Mutations in an antibody Fv directed at a Burkholderiales contact-dependent growth inhibition immunity protein

The binder covers a largely helical surface of its target, a contact-dependent growth inhibition system immunity protein from Burkholderiales, where hydrophobic side chains lie among acidic residues and a histidine. All structures and binding outcomes described here are computed, not measured.

Target sequence: MLDFWGGSVMGVHRILRCLFSACLNQDFDLIFGTADDAIRAFFDHGSRDEVLAAIEEIRAIVNMNLQESEAQKLILEDLGSCYYYPADWPSAALWLNHVVGLLGG

Starting Fv: VH: EVQLVQSGAEVKKPGDSLKISCKGSGYTFTKHQIGWVRQKPGKGLEWMGIIYPENSNTRYSPSSLGQVSISVDKSISTAYLQWSSLKASDTAMYYCARYLLRRRGLRFFLFLDYWGQGTLVTVSS VL: QSVLTQPPSVSAAPGQKVTISCSGSNSNIGGDVISWYQQLPETAPKLLIYEKRPRPSGIPDRFSGSKSGTSATLGITGLQTGDEADYYCGTDLGSGGSGVFGTGTKVTVL

Backbone model:
């Protein structure tokens, strides 16, 4: 039986916060090259459970249908991505779905 | 097998320009950062800077910033270290080395797994 | 700027153990991982250890690394005359965004 609490509510976005702090940190372009390469490094070195959890968290964010300003604050401030996706992507949803693709989802 | 082959020794005068090279082979050149490390006569290793060949992003040590230029030519798998005006204090052995990326827990780190043979640069009047 | 301080020299007889410390200045040692490099006389440095054990092919198990607090240690057991070299610790992108090498330690085999 699944736990009807669905795990810890206090851990919302926990895996994604770890992904961004480890991979999309202030030095990501020197360490990994591109943001895509940073995400690929997480996929290549992460456990299967970590990768699946990251996909689940990303899809949950996309399904929130946030206004773009809210999504930018969540990704760039609250989750701490140093990759500035608005320079390359028209929306957070498009970029986040791209990230899911890089993770094999 | 991974190899980094550096250009030959140089004897120069103060004020001369110089560009030394480091050619990588046996691996995908664009997927590994190259570091430059100098060793002045009788002294220890001193990190000078790093370049990621894929995007040419660089970082310099404080003592190297504005004093040298690090660059790559991806088409021939070669990194360069360049001075516009050498000083006597630039006399040193210069090594290039390849970075390898590894993960520990949720962190990534880089370390120098293969080193070139060195290029001795002597700057004297 | 981070400074990685090592003793200038250590010495011991063949078969003995030596340890080489590597200490950061006022913060953690530029992250969690310290690598160690060996420079034999008149040769290029080579990677000896990252983390705790020799990872490169051909490095004997008698080389080991450890870390405690703000300090890292290289251990060499069963010291041999061929181990006489300079040893450097290093971080990748130390505090302040620069790579850093330790000050270096000359190992002398008596």
């Amino acid at each position: 039986m699944l736990d009807f609490w669905g795990g810890s509510v206090m851990g919302v976005h926990r895996i994604l916060r770890c992904l961004f702090s480890a991979c999309l940190n202030q030095d990501f372009d020197l360490i990994f090259g591109t943001a895509d390469d940073a995400i690929r490094a997480f996929f290549d070195h992460g456990s299967r459970d970590e990768v699946l959890a990251a996909i689940e968290e990303i899809r949950a964010i996309v399904n929130m249908n946030l206004q773009e300003s809210e999504a930018q604050k969540l990704i760039l401030e609250d989750l701490g991505s140093c990759y500035y996706y608005p320079a390359d992507w028209p929306s957070a949803a498009l970029w986040l779905n791209h990230v899911v693709g890089l993770l094999g989802g | 097998e991974v190899q980094l082959v550096q250009s030959g020794a140089e004897v120069k005068k103060p004020g001369d320009s110089l560009k030394i090279s480091c050619k990588g082979s046996g691996y995908t050149f664009t997927k590994h950062q190259i570091g430059w490390v100098r060793q002045k006569p009788g002294k220890g290793l001193e990190w000078m800077g790093i370049i990621y060949p894929e995007n040419s992003n660089t970082r310099y040590s404080p003592s190297s910033l504005g004093q040298v230029s690090i660059s790559v030519d991806k088409s021939i798998s070669t990194a360069y270290l360049q001075w516009s005006s050498l000083k006597a204090s630039d006399t040193a052995m210069y090594y290039c080395a390849r970075y390898l990326l590894r993960r520990r827990g949720l962190r990534f780190f880089l370390f120098l797994d293969y080193w070139g043979q060195g290029t001795l640069v002597t700057v004297s009047s | 700027q981070s400074v990685l301080t090592q003793p200038p020299s250590v010495s011991a007889a063949p078969g003995q153990k030596v340890t080489i410390s590597c200490s950061g200045s006022n913060s953690n040692i530029g992250g969690d991982v310290i690598s160690w490099y060996q420079q034999l006389p008149e040769t290029a440095p080579k990677l000896l250890i990252y983390e705790k054990r020799p990872r490169p092919s051909g490095i004997p198990d008698r080389f080991s690394g450890s870390k405690s607090g703000t300090s890292a240690t290289l251990g060499i057991t069963g010291l041999q005359t061929g181990d006489e070299a300079d040893y450097y610790c290093g971080t990748d992108l130390g505090s302040g965004g620069s790579g850093v090498f330790g000050t270096g330690t000359k190992v002398t085999v008596l």

Numbering is sequential along each chain and follows no antibody scheme. Binder residues are labelled heavy-chain or light-chain.

At the start, heavy-chain CDR-H1 and CDR-H2 lie along target Asp27 to Gly33, with light-chain Leu93 alongside. Heavy-chain CDR-H3 reaches target Cys18, Cys23, Ile31, Phe32, Ala41, His45 and Glu50.

Round 1. With heavy-chain Gln33Asp and Asn57Val, predicted affinity decreases relative to the running best, here the starting design. Heavy-chain Gln33 in CDR-H1 hydrogen-bonds to the backbone of target Leu30 and Ile31, while heavy-chain Asn57 in CDR-H2 rests against target Asp29. The variant cannot be placed reliably and is dropped. Aspartate lacks glutamine's hydrogen-bond donor, which may contribute.

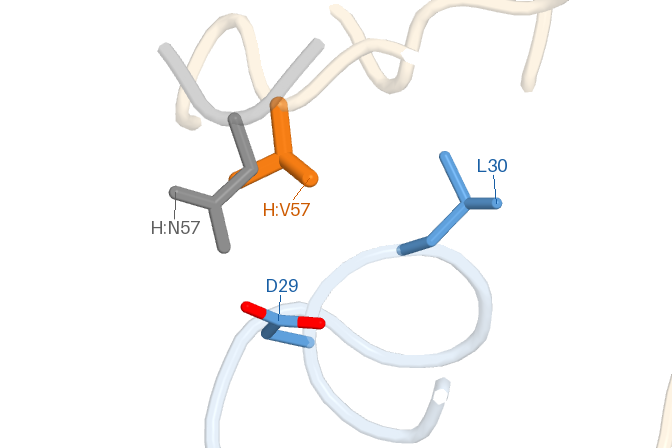
Heavy-chain Asn57Val near target Asp29 and Leu30, with the old side chain gray, the new one orange and target residues blue. These views use one predicted model apiece and draw its polar contacts as dashes; the description keeps to bonds found in a majority of the models.

Round 2. The binder with heavy-chain Tyr52Ser and Phe108Lys is predicted to underperform the running best by a wide margin. Heavy-chain Tyr52 in CDR-H2 covers target Phe32 and Gly33, and heavy-chain Phe108 in CDR-H3 sits among target Cys23, Phe32, Ala41 and His45. No dependable complex emerges, plausibly because two rings are lost and a charge enters a largely nonpolar site. Neither mutation is kept.

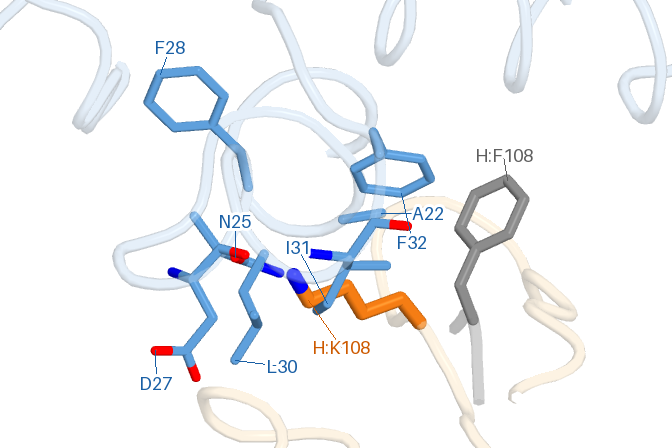
Heavy-chain Phe108Lys laid onto the earlier design's pose, with target residues including Ala22, Ile31 and Phe32.

Round 3. Relative to the running best, heavy-chain Tyr52Trp and Leu106Phe are predicted to favor complex formation. The tryptophan spans target Leu30 to Gly33 but loses tyrosine's hydrogen bond to the target Phe32 backbone. In CDR-H3, the phenylalanine retains leucine's contact with target Cys18 and adds Phe42 and Glu50. Broader packing may explain the gain, and both mutations are carried forward.

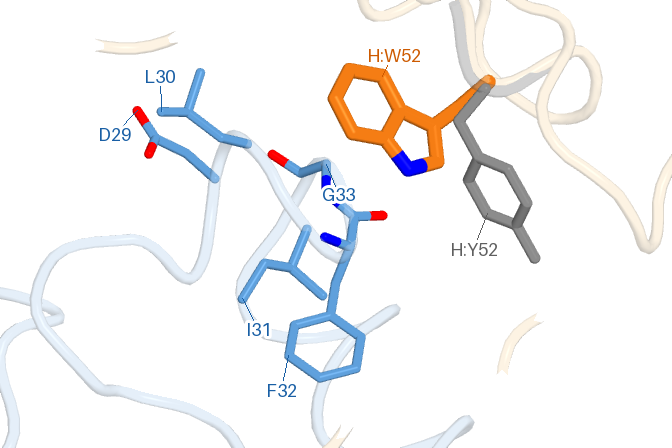
Heavy-chain Tyr52Trp beside target Asp29 to Gly33, with the old binder laid onto the new pose.

Round 4. Light-chain Ser95His leaves computed affinity about level with the running best. This CDR-L3 serine only grazes target Gln26, and histidine finds no lasting partner, which suggests a peripheral position. Serine stays.

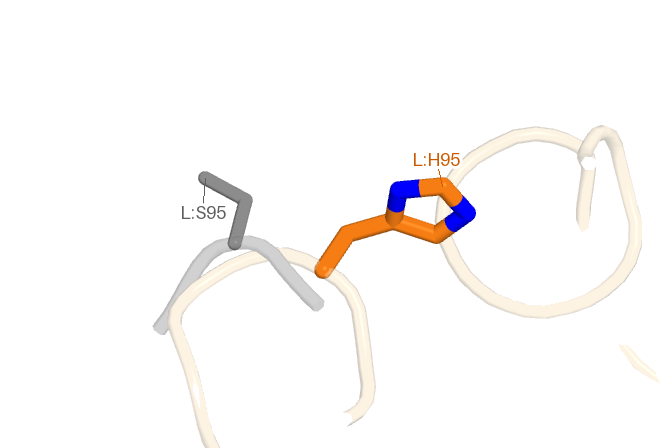
Light-chain Ser95His, with the old binder laid onto the new pose and no target residue close enough to draw.

Round 5. Modelled binding of the variant with heavy-chain Arg103Pro and light-chain Leu93Val roughly parallels the running best. The CDR-H3 arginine forms a salt bridge with target Glu50 and a hydrogen bond to the target His45 backbone. Proline loses both but still lies against that histidine. The valine exchanges leucine's contact with target Leu30 for a faint one with Asp27. The arginine's polar bonds may thus bring little net benefit. Neither mutation is adopted.

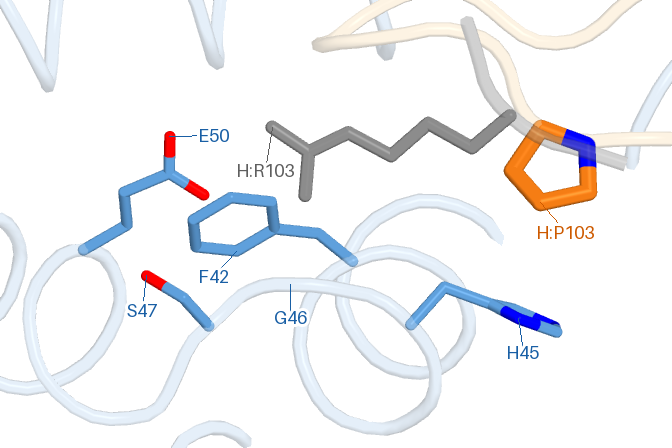
Heavy-chain Arg103Pro near target Phe42, His45, Gly46 and Glu50.

Round 6. With heavy-chain Ile50Val and Leu101Phe, predicted affinity falls far below the running best. The CDR-H2 isoleucine brushes target Leu30, and the CDR-H3 leucine leans on target Phe32. A rigid ring might crowd the latter site, but the variant's placement is too uncertain to identify a cause. Both mutations are discarded.

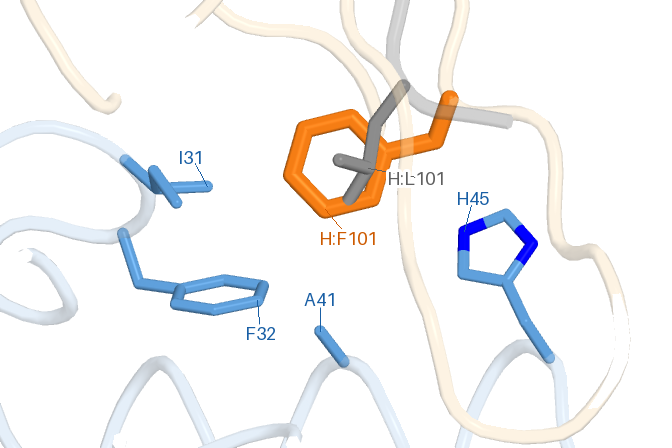
Heavy-chain Leu101Phe with target Ile31, Phe32, Ala41 and His45.

Round 7. The binder with heavy-chain Asn57Ser and Arg103Tyr is expected to outbind the running best. The serine skims target Asp29 and Leu30, where asparagine skims Gly33. The tyrosine lies across target Phe42, His45 and Gly46 and replaces the salt bridge to Glu50 with a hydrogen bond. A ring with a polar tip seems suited to this mixed surface, although the two effects are not separated. Both mutations join the running best.

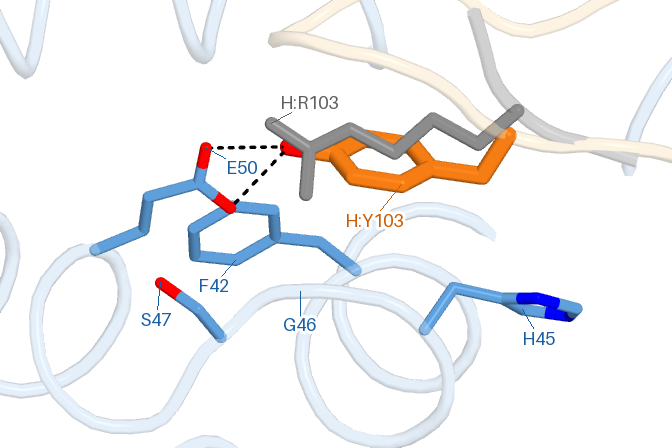
Heavy-chain Arg103Tyr near target Phe42, His45, Gly46 and Glu50.

Round 8. Relative to the running best, heavy-chain Tyr103Arg and Phe108Tyr are predicted to strongly disfavor complex formation. The arginine recovers its bonds to target His45 and Glu50 but does not cover Phe42 or Gly46. Heavy-chain Tyr108 keeps target Ala22, Cys23 and Phe32 while losing Ala41, Phe42 and His45. Reduced packing at either position could be responsible, and the pair is rejected.

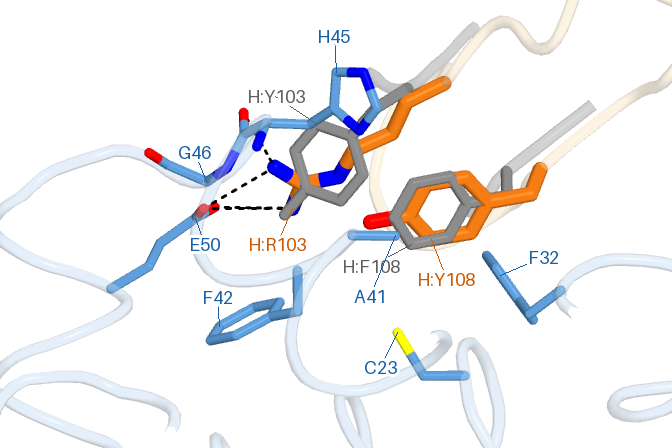
Heavy-chain Phe108Tyr and Tyr103Arg with target residues including Cys23, Phe32, His45 and Glu50.

Round 9. In computed binding, the heavy-chain Phe106Trp and Phe108Leu variant greatly underperforms the running best. The tryptophan meets the same target residues as its predecessor: Ile15, Cys18, Leu19, Phe42 and Glu50. The leucine reaches only target Ile31 and Phe32, giving up Ala22, Cys23, Ala41, Phe42 and His45, so it probably fills the site poorly. Heavy-chain Lys31 gains a salt bridge to target Asp44, while heavy-chain Arg59 loses one to target Asp27. Both phenylalanines stay.

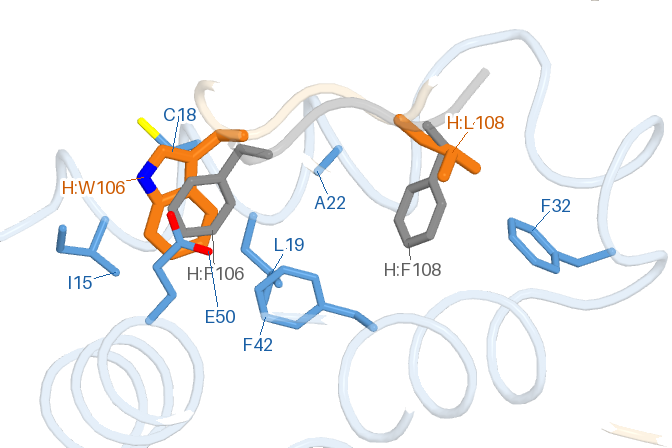
Heavy-chain Phe106Trp and Phe108Leu with target residues including Cys18, Ala22, Phe32 and Phe42.

Round 10. Heavy-chain Phe106Ile and Phe108Asp send predicted affinity sharply down from the running best. The two rings they replace together cover target residues including Leu19, Ala22, Phe32 and Phe42, and the variant has no trustworthy binding geometry. Burying a carboxylate among these side chains is likely to be costly. The pair is set aside.

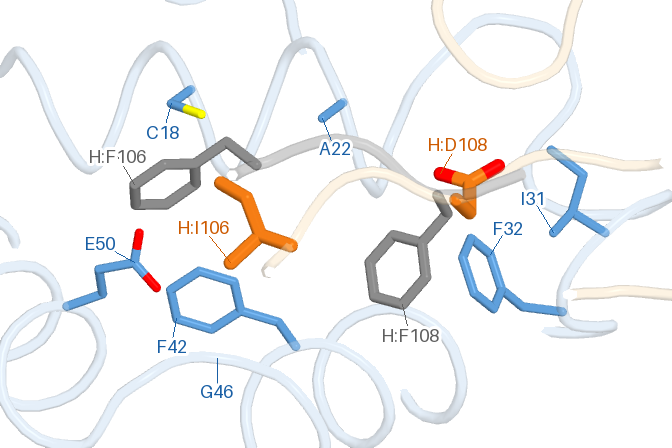
Heavy-chain Phe106Ile and Phe108Asp with target residues including Cys18, Ala22, Phe32 and Phe42.

Round 11. With the reversion heavy-chain Trp52Tyr, predicted affinity increases greatly relative to the running best. Tryptophan by now contacts only target Phe32 and Gly33, and tyrosine adds Leu30. Heavy-chain Asn55 gains a hydrogen bond to the target Asp29 backbone, and heavy-chain Ser57 settles against target Leu30. The smaller ring may let CDR-H2 sit closer. Tyrosine is carried forward. The result suggests that heavy-chain Leu106Phe drives the gain in round 3, although the backgrounds differ.

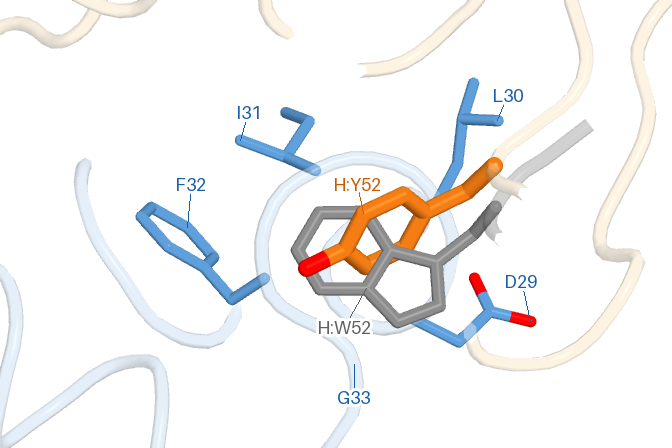
Heavy-chain Trp52Tyr beside target Asp29 to Gly33.

Round 12. The binder with heavy-chain Tyr103Ala and light-chain Gly96Arg is predicted to fall far short of the running best. Alanine retains only target His45, surrendering Phe42, Gly46 and the hydrogen bond to Glu50. In CDR-L3, the glycine backbone hydrogen-bonds to target Asp27, whereas arginine makes no persistent contact. Either loss may matter, and neither mutation is retained.

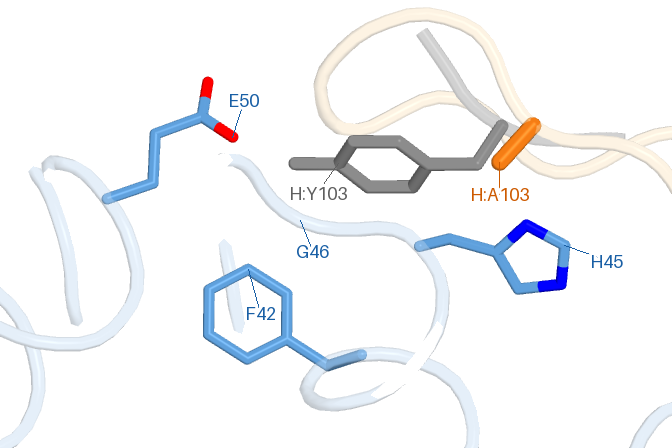
Heavy-chain Tyr103Ala near target Phe42, His45, Gly46 and Glu50.

Round 13. Relative to the running best, light-chain Gly94Ala seems to leave modelled complex formation unaffected. Glycine only just reaches target Asp27, and alanine has no consistent contact, so the added methyl group apparently has little to engage. Glycine stays.

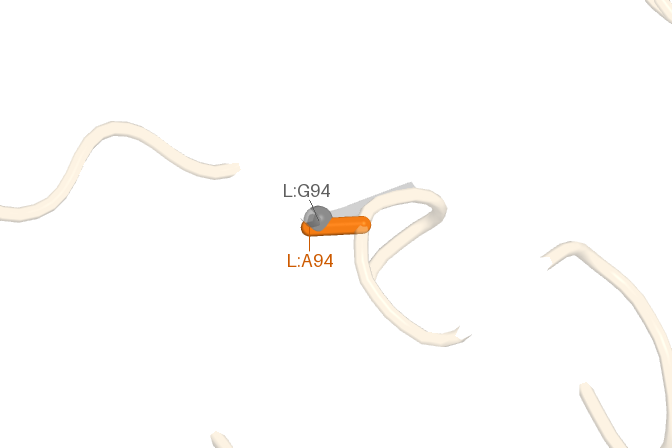
Light-chain Gly94Ala, with no target residue close enough to draw.

Round 14. Heavy-chain Phe108Tyr alone puts computed affinity far below the running best. The tyrosine hydrogen-bonds to target Asn25 and contacts Ile31 and Phe32, but abandons Ala22, Cys23, Ala41, Phe42 and His45. Heavy-chain Tyr103 also shifts off target Phe42 and Gly46. The site appears to tolerate even one added hydroxyl poorly, consistent with round 8. Phenylalanine is retained.

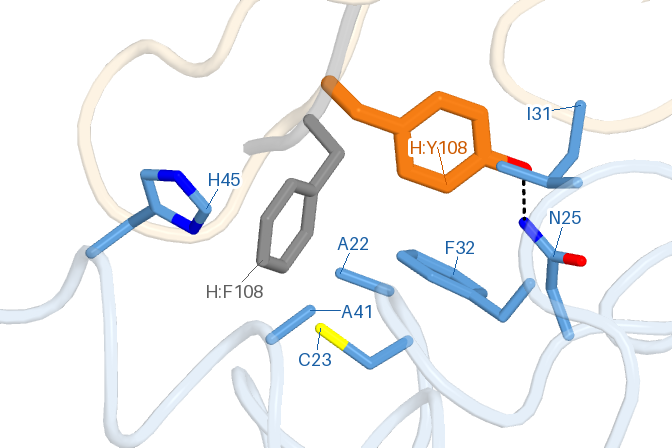
Heavy-chain Phe108Tyr with target residues including Ala22, Cys23, Asn25 and Phe32.

Round 15. Predicted binding of the heavy-chain Ser57Thr and Phe106Leu variant trails the running best by a large margin. Threonine still meets target Asp29 and Leu30 but lacks serine's hydrogen bond to Asp29. Leucine holds target Phe42 and Glu50 while losing Ile15, Cys18 and Leu19, and heavy-chain Tyr103 loses its hydrogen bond to target Glu50. Reduced nonpolar coverage and lost hydrogen bonds may both contribute. The running best stands.

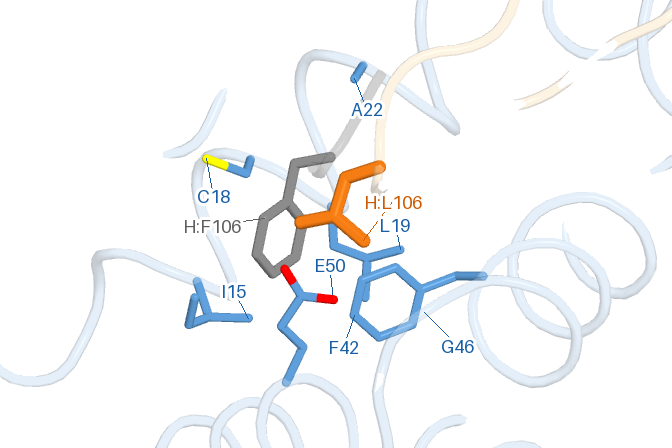
Heavy-chain Phe106Leu with target residues including Ile15, Cys18, Leu19 and Phe42.

The best design overall comes from round 11. It carries heavy-chain Asn57Ser, Arg103Tyr and Leu106Phe and is predicted to bind far better than the starting Fv.

Final Fv: VH: EVQLVQSGAEVKKPGDSLKISCKGSGYTFTKHQIGWVRQKPGKGLEWMGIIYPENSSTRYSPSSLGQVSISVDKSISTAYLQWSSLKASDTAMYYCARYLLRYRGFRFFLFLDYWGQGTLVTVSS VL: QSVLTQPPSVSAAPGQKVTISCSGSNSNIGGDVISWYQQLPETAPKLLIYEKRPRPSGIPDRFSGSKSGTSATLGITGLQTGDEADYYCGTDLGSGGSGVFGTGTKVTVL

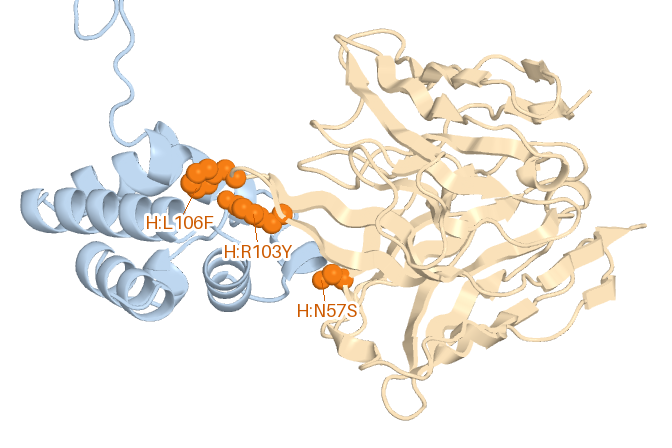
The whole final complex, with the target pale blue, the binder pale orange and side chains that differ from the start as orange spheres.

The predictions favor an aromatic CDR-H3 against this target's helices. The clearest preference is for heavy-chain Phe108, seated among target Ala22, Cys23, Phe32, Ala41, Phe42 and His45. Heavy-chain Phe106 extends the packing to target Ile15, Cys18 and Leu19, and heavy-chain Tyr103 combines ring contacts with a hydrogen bond to target Glu50, though support for these two comes from paired mutations.

Along target Asp27 to Gly33, the predictions favor tyrosine over tryptophan at heavy-chain position 52. Polar partners accompany it: heavy-chain Gln33 and Asn55 for the target backbone, heavy-chain Ser57 for target Asp29, and heavy-chain Arg59 and the light-chain Gly96 backbone for target Asp27. The mutations tried at light-chain positions 93 to 95 offer no evident gain.

The predictions argue most strongly against replacing heavy-chain Phe108, since every variant with a charged, hydroxyl-bearing or aliphatic side chain there fares far worse. Less certainly, because only pairs test them, they also discourage aspartate at heavy-chain position 33, added bulk at 101, alanine at 103, aliphatic residues at 106, and arginine at light-chain position 96.